The binder covers a surface of a bacterial cupin domain protein made mostly of loops: two proline-rich stretches and a neighboring patch of aromatic side chains. It is a helical minibinder of 93 residues. All structures and effects described here come from computation, not from experiment.

Target sequence: MPFIDIENMTPIEPLPGCRLRTPYGENLMLSHVDMDEGAAIPTHDHPHEQGGIVLKGKLELTIDGEARILEAGQMYIIPPNTPHKAVAVDGPAVALDVFSPVREDYAEAFNKYIPAD

Starting binder: GEKILTLKEIKEVSQEAYDELKANLKATSEERKALYKKFRGPKYMNGLKQLLKNEKKEIRILAHAIIGMFYFNAGTPEEVAEAFEKLLKALNQ

Each round edits the binder and compares the result with the reference, the best design up to that point.

What happens with L52Y, G68L and F72I? In the starting design, L52 in helix 3 rests on target P115. In helix 4, G68 grazes target P14, L15 and Y113, while F72 packs against target P14, Y106, F110 and Y113. Predicted binding is sharply reduced, and no reliable pose emerges. Leucine may not fit where glycine sat, though the lost aromatic ring could also matter.

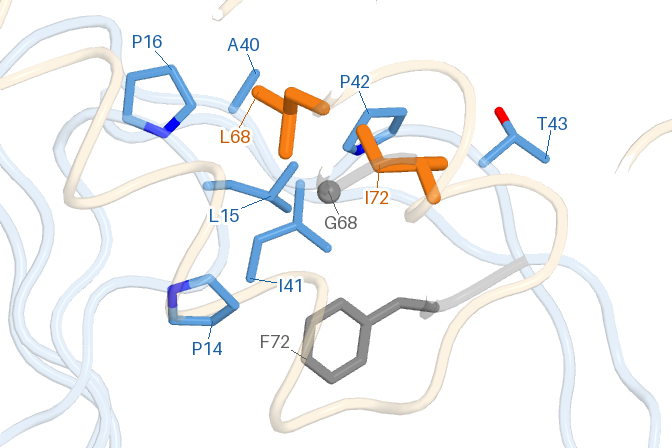
F72I and G68L overlaid on the reference pose near target P14, L15 and P16, with old side chains gray, new ones orange and target residues blue. Each close-up shows one of several predicted models, with close polar atoms joined by dashes; the discussion ignores those that don't recur across predictions.

How do A65V, G68I and E79R fare? A65 sits against target P16, G68 lies near P14 and L15, and E79 in helix 5 hydrogen-bonds to target T43, including its backbone. The edits are predicted to be strongly deleterious, leaving the pose uncertain. Branched side chains may crowd the target loop, and arginine cannot accept hydrogen bonds as glutamate does.

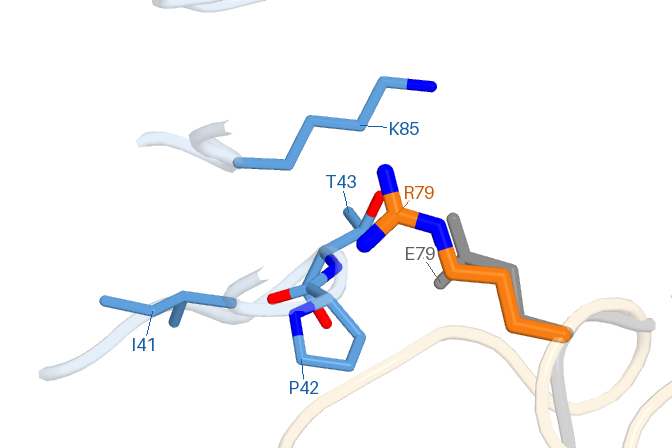
E79R overlaid on the reference pose, beside target P42, T43 and K85.

What about S14A, F72Y and A74F? Binder S14 in helix 1 has no lasting contact, F72 lies on target P14 and the aromatic patch, and A74, in the loop after helix 4, touches target P42. The modelled interface improves, and this becomes the reference. F74 reaches target L15, I41, P42 and H44, while Y72 keeps P14, Y106 and F110, and A14 stays out of contact. A ring bridging both target loops is the likeliest explanation, although it is not tested alone.

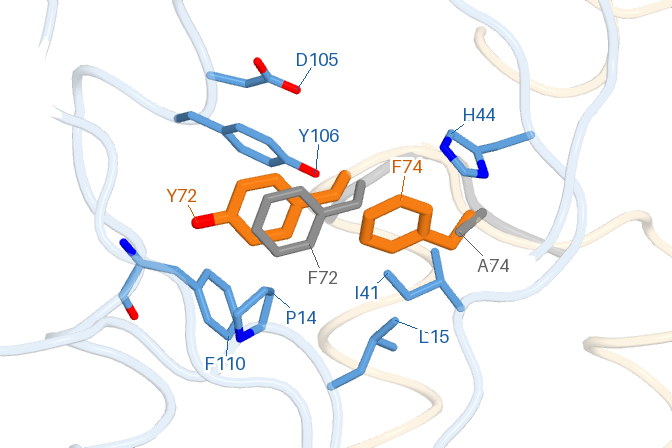
F72Y and A74F among target P14, L15, I41, H44, Y106 and F110.

What do K33E and M69W do? K33 in helix 2 has no regular partner, and M69 in helix 4 packs against target P42. The pair is predicted to weaken binding severely, with no dependable pose. Rigid tryptophan may not fit the space of a flexible methionine, and glutamate adds negative charge to a helix facing target D45.

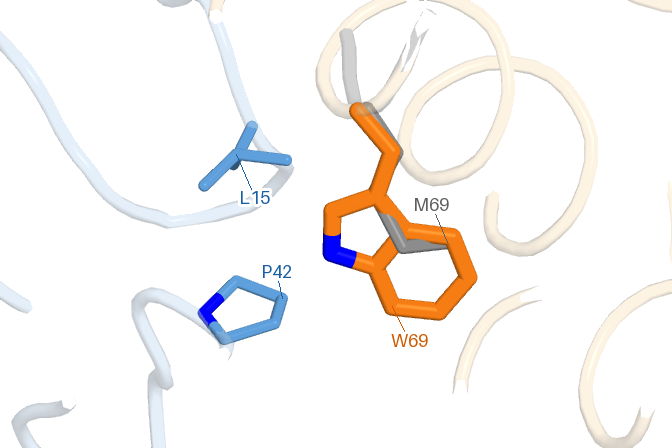
M69W overlaid on the reference pose, with target L15 and P42.

Where do K33H, K49M, L52Q and F74L lead? In this reference, K33, K49 and L52 make no consistent contact, while F74 spans the two target loops. Predicted binding is essentially unchanged, so the reference stays. L74 keeps target L15, P42 and H44 but loses I41. H33 brushes target D45, Q52 meets target A116, and M49 finds no partner. Leucine seems to do much of the ring's job, unless the other edits compensate.

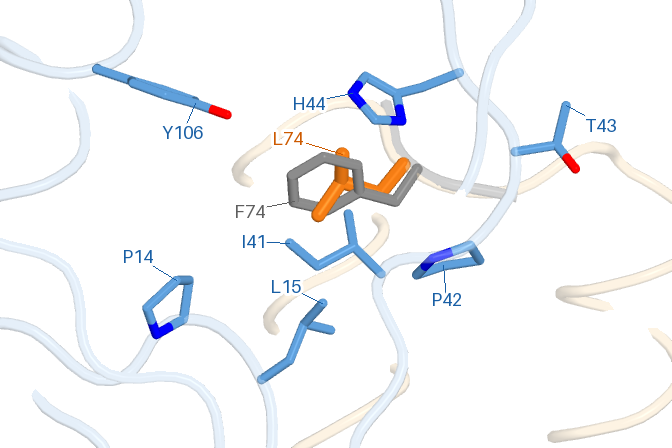
F74L with target L15, I41, P42 and H44.

What follows from R32F, L52A and A65D? R32 in helix 2 forms a salt bridge with target D45, L52 is free of steady contacts, and A65 touches target P16. The modelled interface deteriorates badly. Neither F32 nor A52 engages the target, and binder S29 also loses its hydrogen bond to D45. D65 still meets P16, so the likely costs are the broken polar links and a charge pressed against a nonpolar ring.

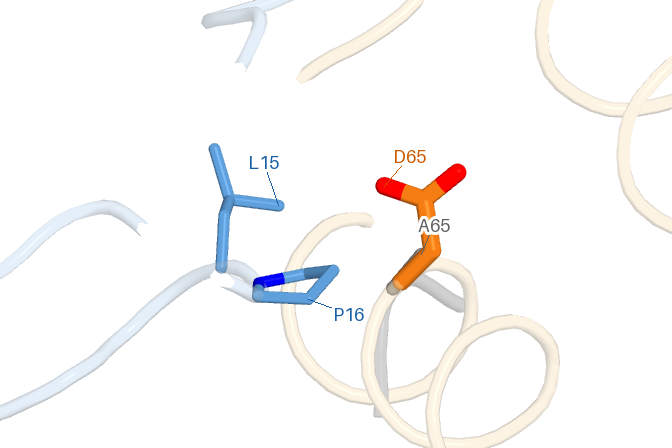
A65D beside target L15 and P16.

What is the effect of K33P, Y71P and G75A? K33 has no stable partner, Y71 in helix 4 skims target Y113, and loop residue G75 makes a backbone-to-backbone hydrogen bond with target T43. The set is expected to reduce affinity greatly, and the binder cannot be placed with confidence. Prolines may disrupt both helices, and alanine may resist a loop shape that glycine allows.

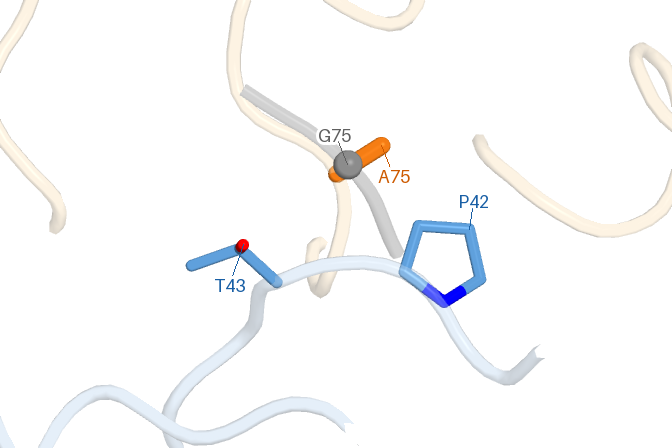
G75A overlaid on the reference pose, next to target P42 and T43.

How does the design respond to G68F and Y71R? G68 lightly touches target P14 and L15, as Y71 does target Y113. Predicted binding is much reduced. F68 packs on P14, L15 and F110, and R71 hydrogen-bonds to Y113. But binder H64 loses its backbone hydrogen bond to target E13 and its packing on E13 and L15, meeting Y113 instead. Bulk at position 68 plausibly pushes helix 4 out of place, which would also fit the leucine and isoleucine rounds.

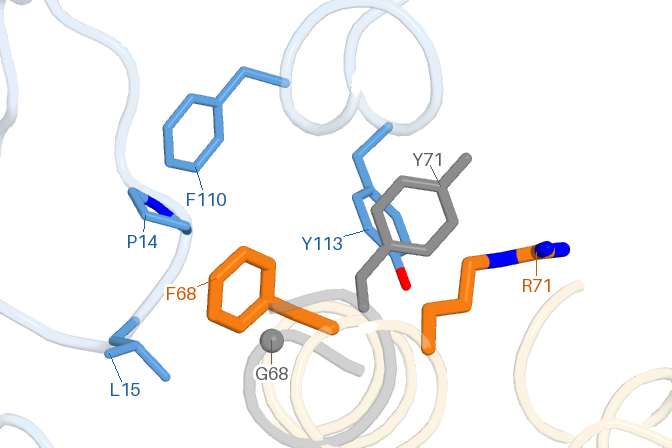
G68F and Y71R with target P14, L15, F110 and Y113.

What comes of H64R, Y72M and N73L? H64 in helix 4 bonds to the backbone of target E13 and packs on E13, L15 and P16. Y72 covers target P14, Y106 and F110, and loop residue N73 grazes target T43 and H44. The edits are predicted to be highly deleterious. R64 keeps the hydrogen bond but packs only on P16, M72 loses F110, and L73 just brushes H44. Flexible chains seem to cover this surface less well than rings.

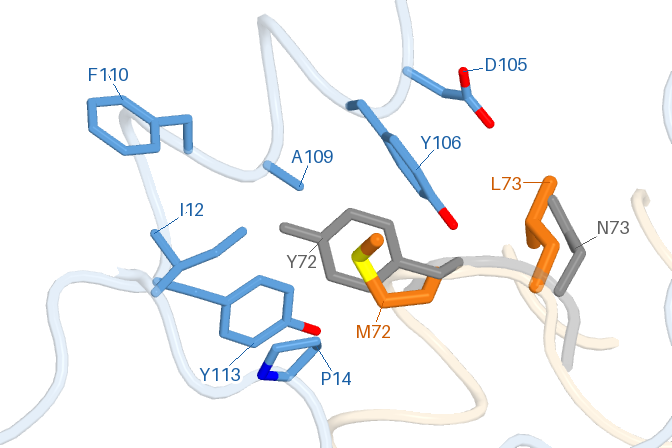
Y72M and N73L, shown with target P14, Y106 and F110.

And H64N, I67L, F74L and T76L? H64 holds the target's E13 loop, I67 in helix 4 skims target Y113, F74 bridges the loops, and loop residue T76 rests on target T43. Expected affinity falls steeply, with no trustworthy pose. Since F74L was tolerated earlier, suspicion falls on the other edits, especially the loss of the histidine ring.

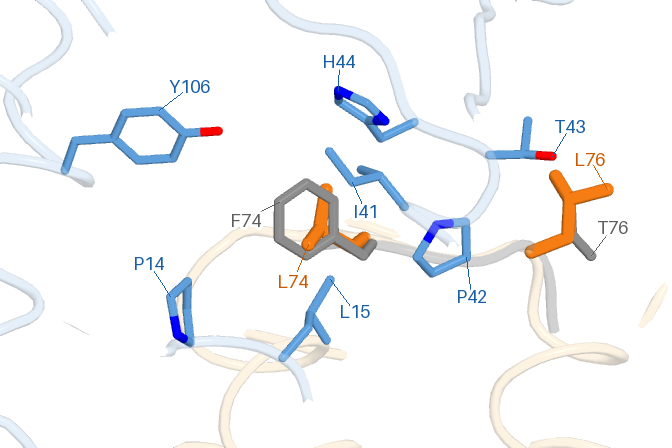
F74L and T76L with target L15, P42, T43 and H44.

What changes with I61T and T76I? I61 in helix 4 packs against target P16, and T76 against target T43. The pair is predicted to strengthen binding and is carried forward in a new reference. Both positions keep their partners, so the contacts alone do not explain the gain. Isoleucine may cover the methyl group of T43 better, while threonine may fit more easily beside P16.

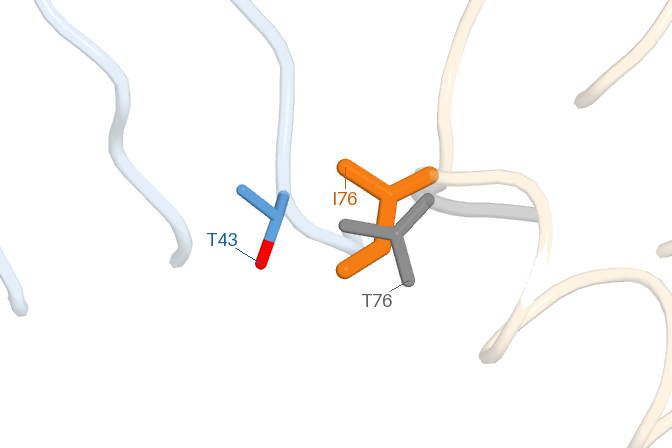
T76I against target T43.

How do H64M, A65W and F74H play out? H64 and A65 share target P16, with H64 also bonding to the E13 backbone, while F74 packs on target L15, I41, P42 and H44. The modelled interface deteriorates drastically, and no clear pose remains. Methionine lacks histidine's hydrogen-bonding nitrogens, tryptophan probably crowds P16, and histidine may be too polar at position 74.

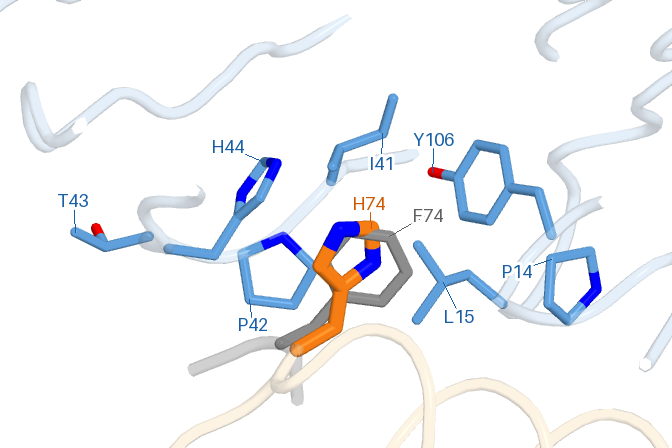
F74H with target L15, I41, P42 and H44.

What do N73L, F74A and E79K bring? N73 brushes target H44, F74 spans the loops, and E79 packs on target P42 and T43 while hydrogen-bonding to T43. They are predicted to weaken binding greatly, and the pose is unresolved. The starting design managed with alanine at 74, so the charge reversal at 79 or the leucine at 73 probably contributes.

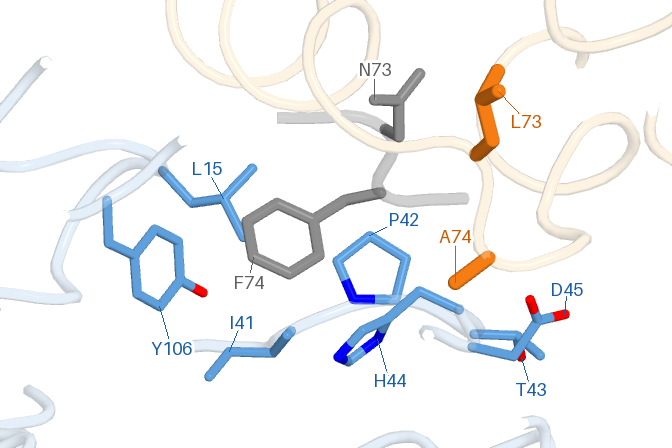
F74A and N73L overlaid on the reference pose, near target L15, P42 and H44.

What happens under T61I and M69V? T61 touches target P16, and M69 lies on target P42. Predicted binding is reduced, though less drastically than in the previous round. I61 still meets P16, but V69 only grazes L15 and P42, and binder Y72 loses a contact with target I12. Valine appears too short, although undoing I61T may share the blame.

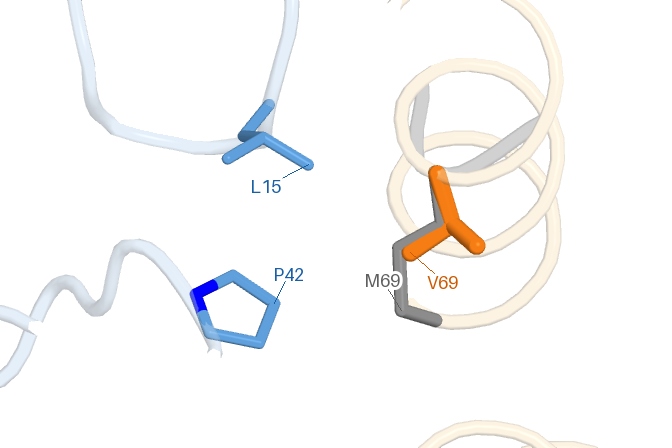
M69V with target L15 and P42.

What about T61R, H64Q and F74V? T61 and H64 both rest on target P16, and H64 and F74 both touch target L15. The combination is expected to reduce affinity substantially. R61 merely skims target P16 and G17. Q64 keeps the bond to the E13 backbone but packs only on P16, and V74 holds I41, P42 and H44 without reaching L15. As with arginine at 64, the hydrogen bond survives while packing thins, suggesting that the bond alone is not enough.

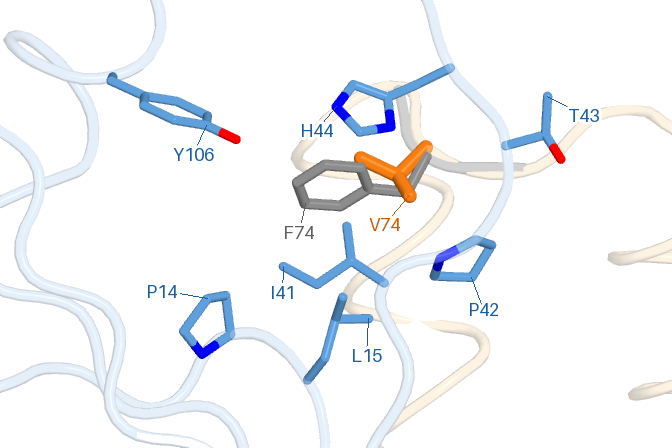
F74V with target L15, I41, P42 and H44.

Where do S29K, T61Y and N73L take the design? S29 in helix 2 hydrogen-bonds to target D45, T61 packs on target P16, and N73 lies at the edge of target H44. The set is predicted to be very deleterious and yields no credible pose. Lysine and tyrosine may be too large for these sites. N73L has appeared only in poorly faring designs, but never alone.

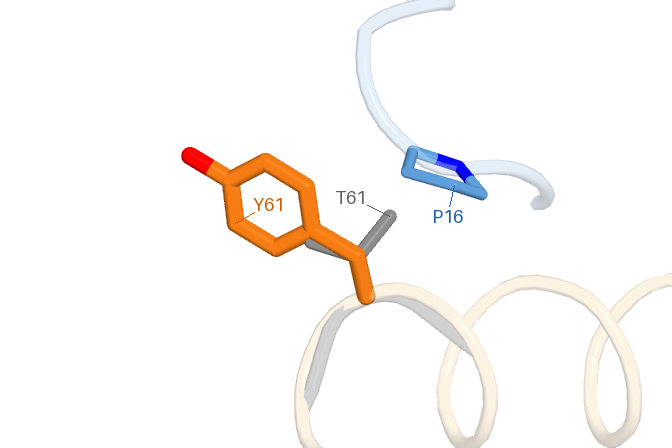
T61Y overlaid on the reference pose, beside target P16.

What results from T61I, F74L and E79A? T61 meets target P16, F74 joins the two loops, and E79 grips target T43. The modelled interface deteriorates markedly. I61 stays on P16, L74 shifts to target P14, L15 and H44, and A79 scarcely reaches P42 or T43. Binder N73 gains a bond to the target's D45 backbone, but G75 loses its bond to T43 and S29 its bond to D45. Without glutamate, the binder may slip along this loop.

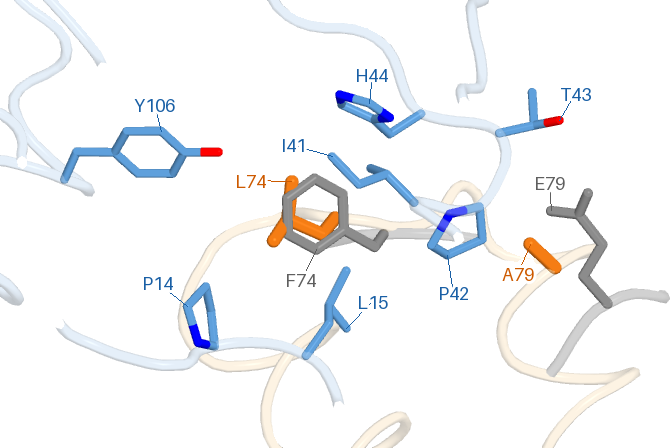
F74L and E79A with target P14, L15, P42, T43 and H44.

How do K26G, K33R, K56N and Y71Q compare? K33 and the loop residues K26 and K56 have no lasting contacts, and Y71 now only brushes target K112. The edits are expected to enhance affinity, and all enter the reference. R33 forms a salt bridge with target D45 and hydrogen-bonds to its backbone, while G26, N56 and Q71 make no steady contact. Arginine's broad, charged tip is the probable source of the gain, though it is not isolated.

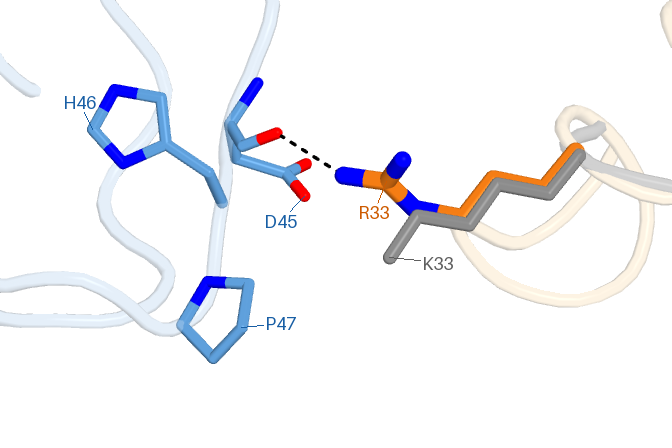
K33R with target D45, H46 and P47.

What do M69V and E79A do together? M69 packs on target P42, and E79 on both P42 and T43, with hydrogen bonds to T43. Predicted binding is heavily reduced. V69 only grazes target L15, and A79 only P42. Binder R32 gains a bond to the D45 backbone, but R33 lets go of D45, and F74 leaves P42 and picks up target P14 and Y106. The two long side chains seem to keep the binder aligned on this loop.

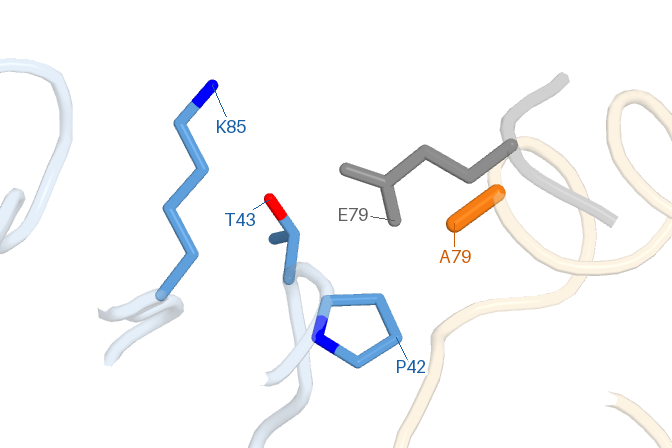
E79A with target P42, T43 and K85.

The best design overall carries S14A, K26G, K33R, K56N, I61T, Y71Q, F72Y, A74F and T76I. Its predicted binding is greatly improved over the start, and its interface is modelled with confidence.

Final binder: GEKILTLKEIKEVAQEAYDELKANLGATSEERRALYKKFRGPKYMNGLKQLLKNENKEIRTLAHAIIGMFQYNFGIPEEVAEAFEKLLKALNQ

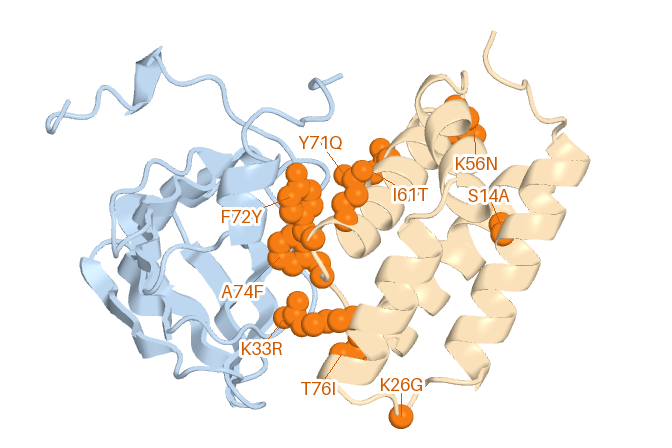
The final complex, with the target pale blue, the binder pale orange and side chains that differ from the start as orange spheres.

The predictions favor a binder that holds both target loops, though edits always came in groups, so individual roles remain inferences. Along target E13 to P16, they favor histidine at binder position 64 for both hydrogen bonding and packing, small residues at 61 and 65, and glycine at 68. An aromatic ring at 72 covers target P14 and Y106. Position 74 suits a large hydrophobic side chain between the loops, with phenylalanine retained and leucine tolerated in one setting.

Around target P42 and T43, the predictions favor methionine at binder position 69, glycine at 75 for the backbone bond, isoleucine at 76 and glutamate at 79. Target D45 is best met by serine at 29 and arginines at 32 and 33. They argue against bulk at 65 or 68, a charge against P16, prolines in the helices, replacing H64, and shortening M69 or E79.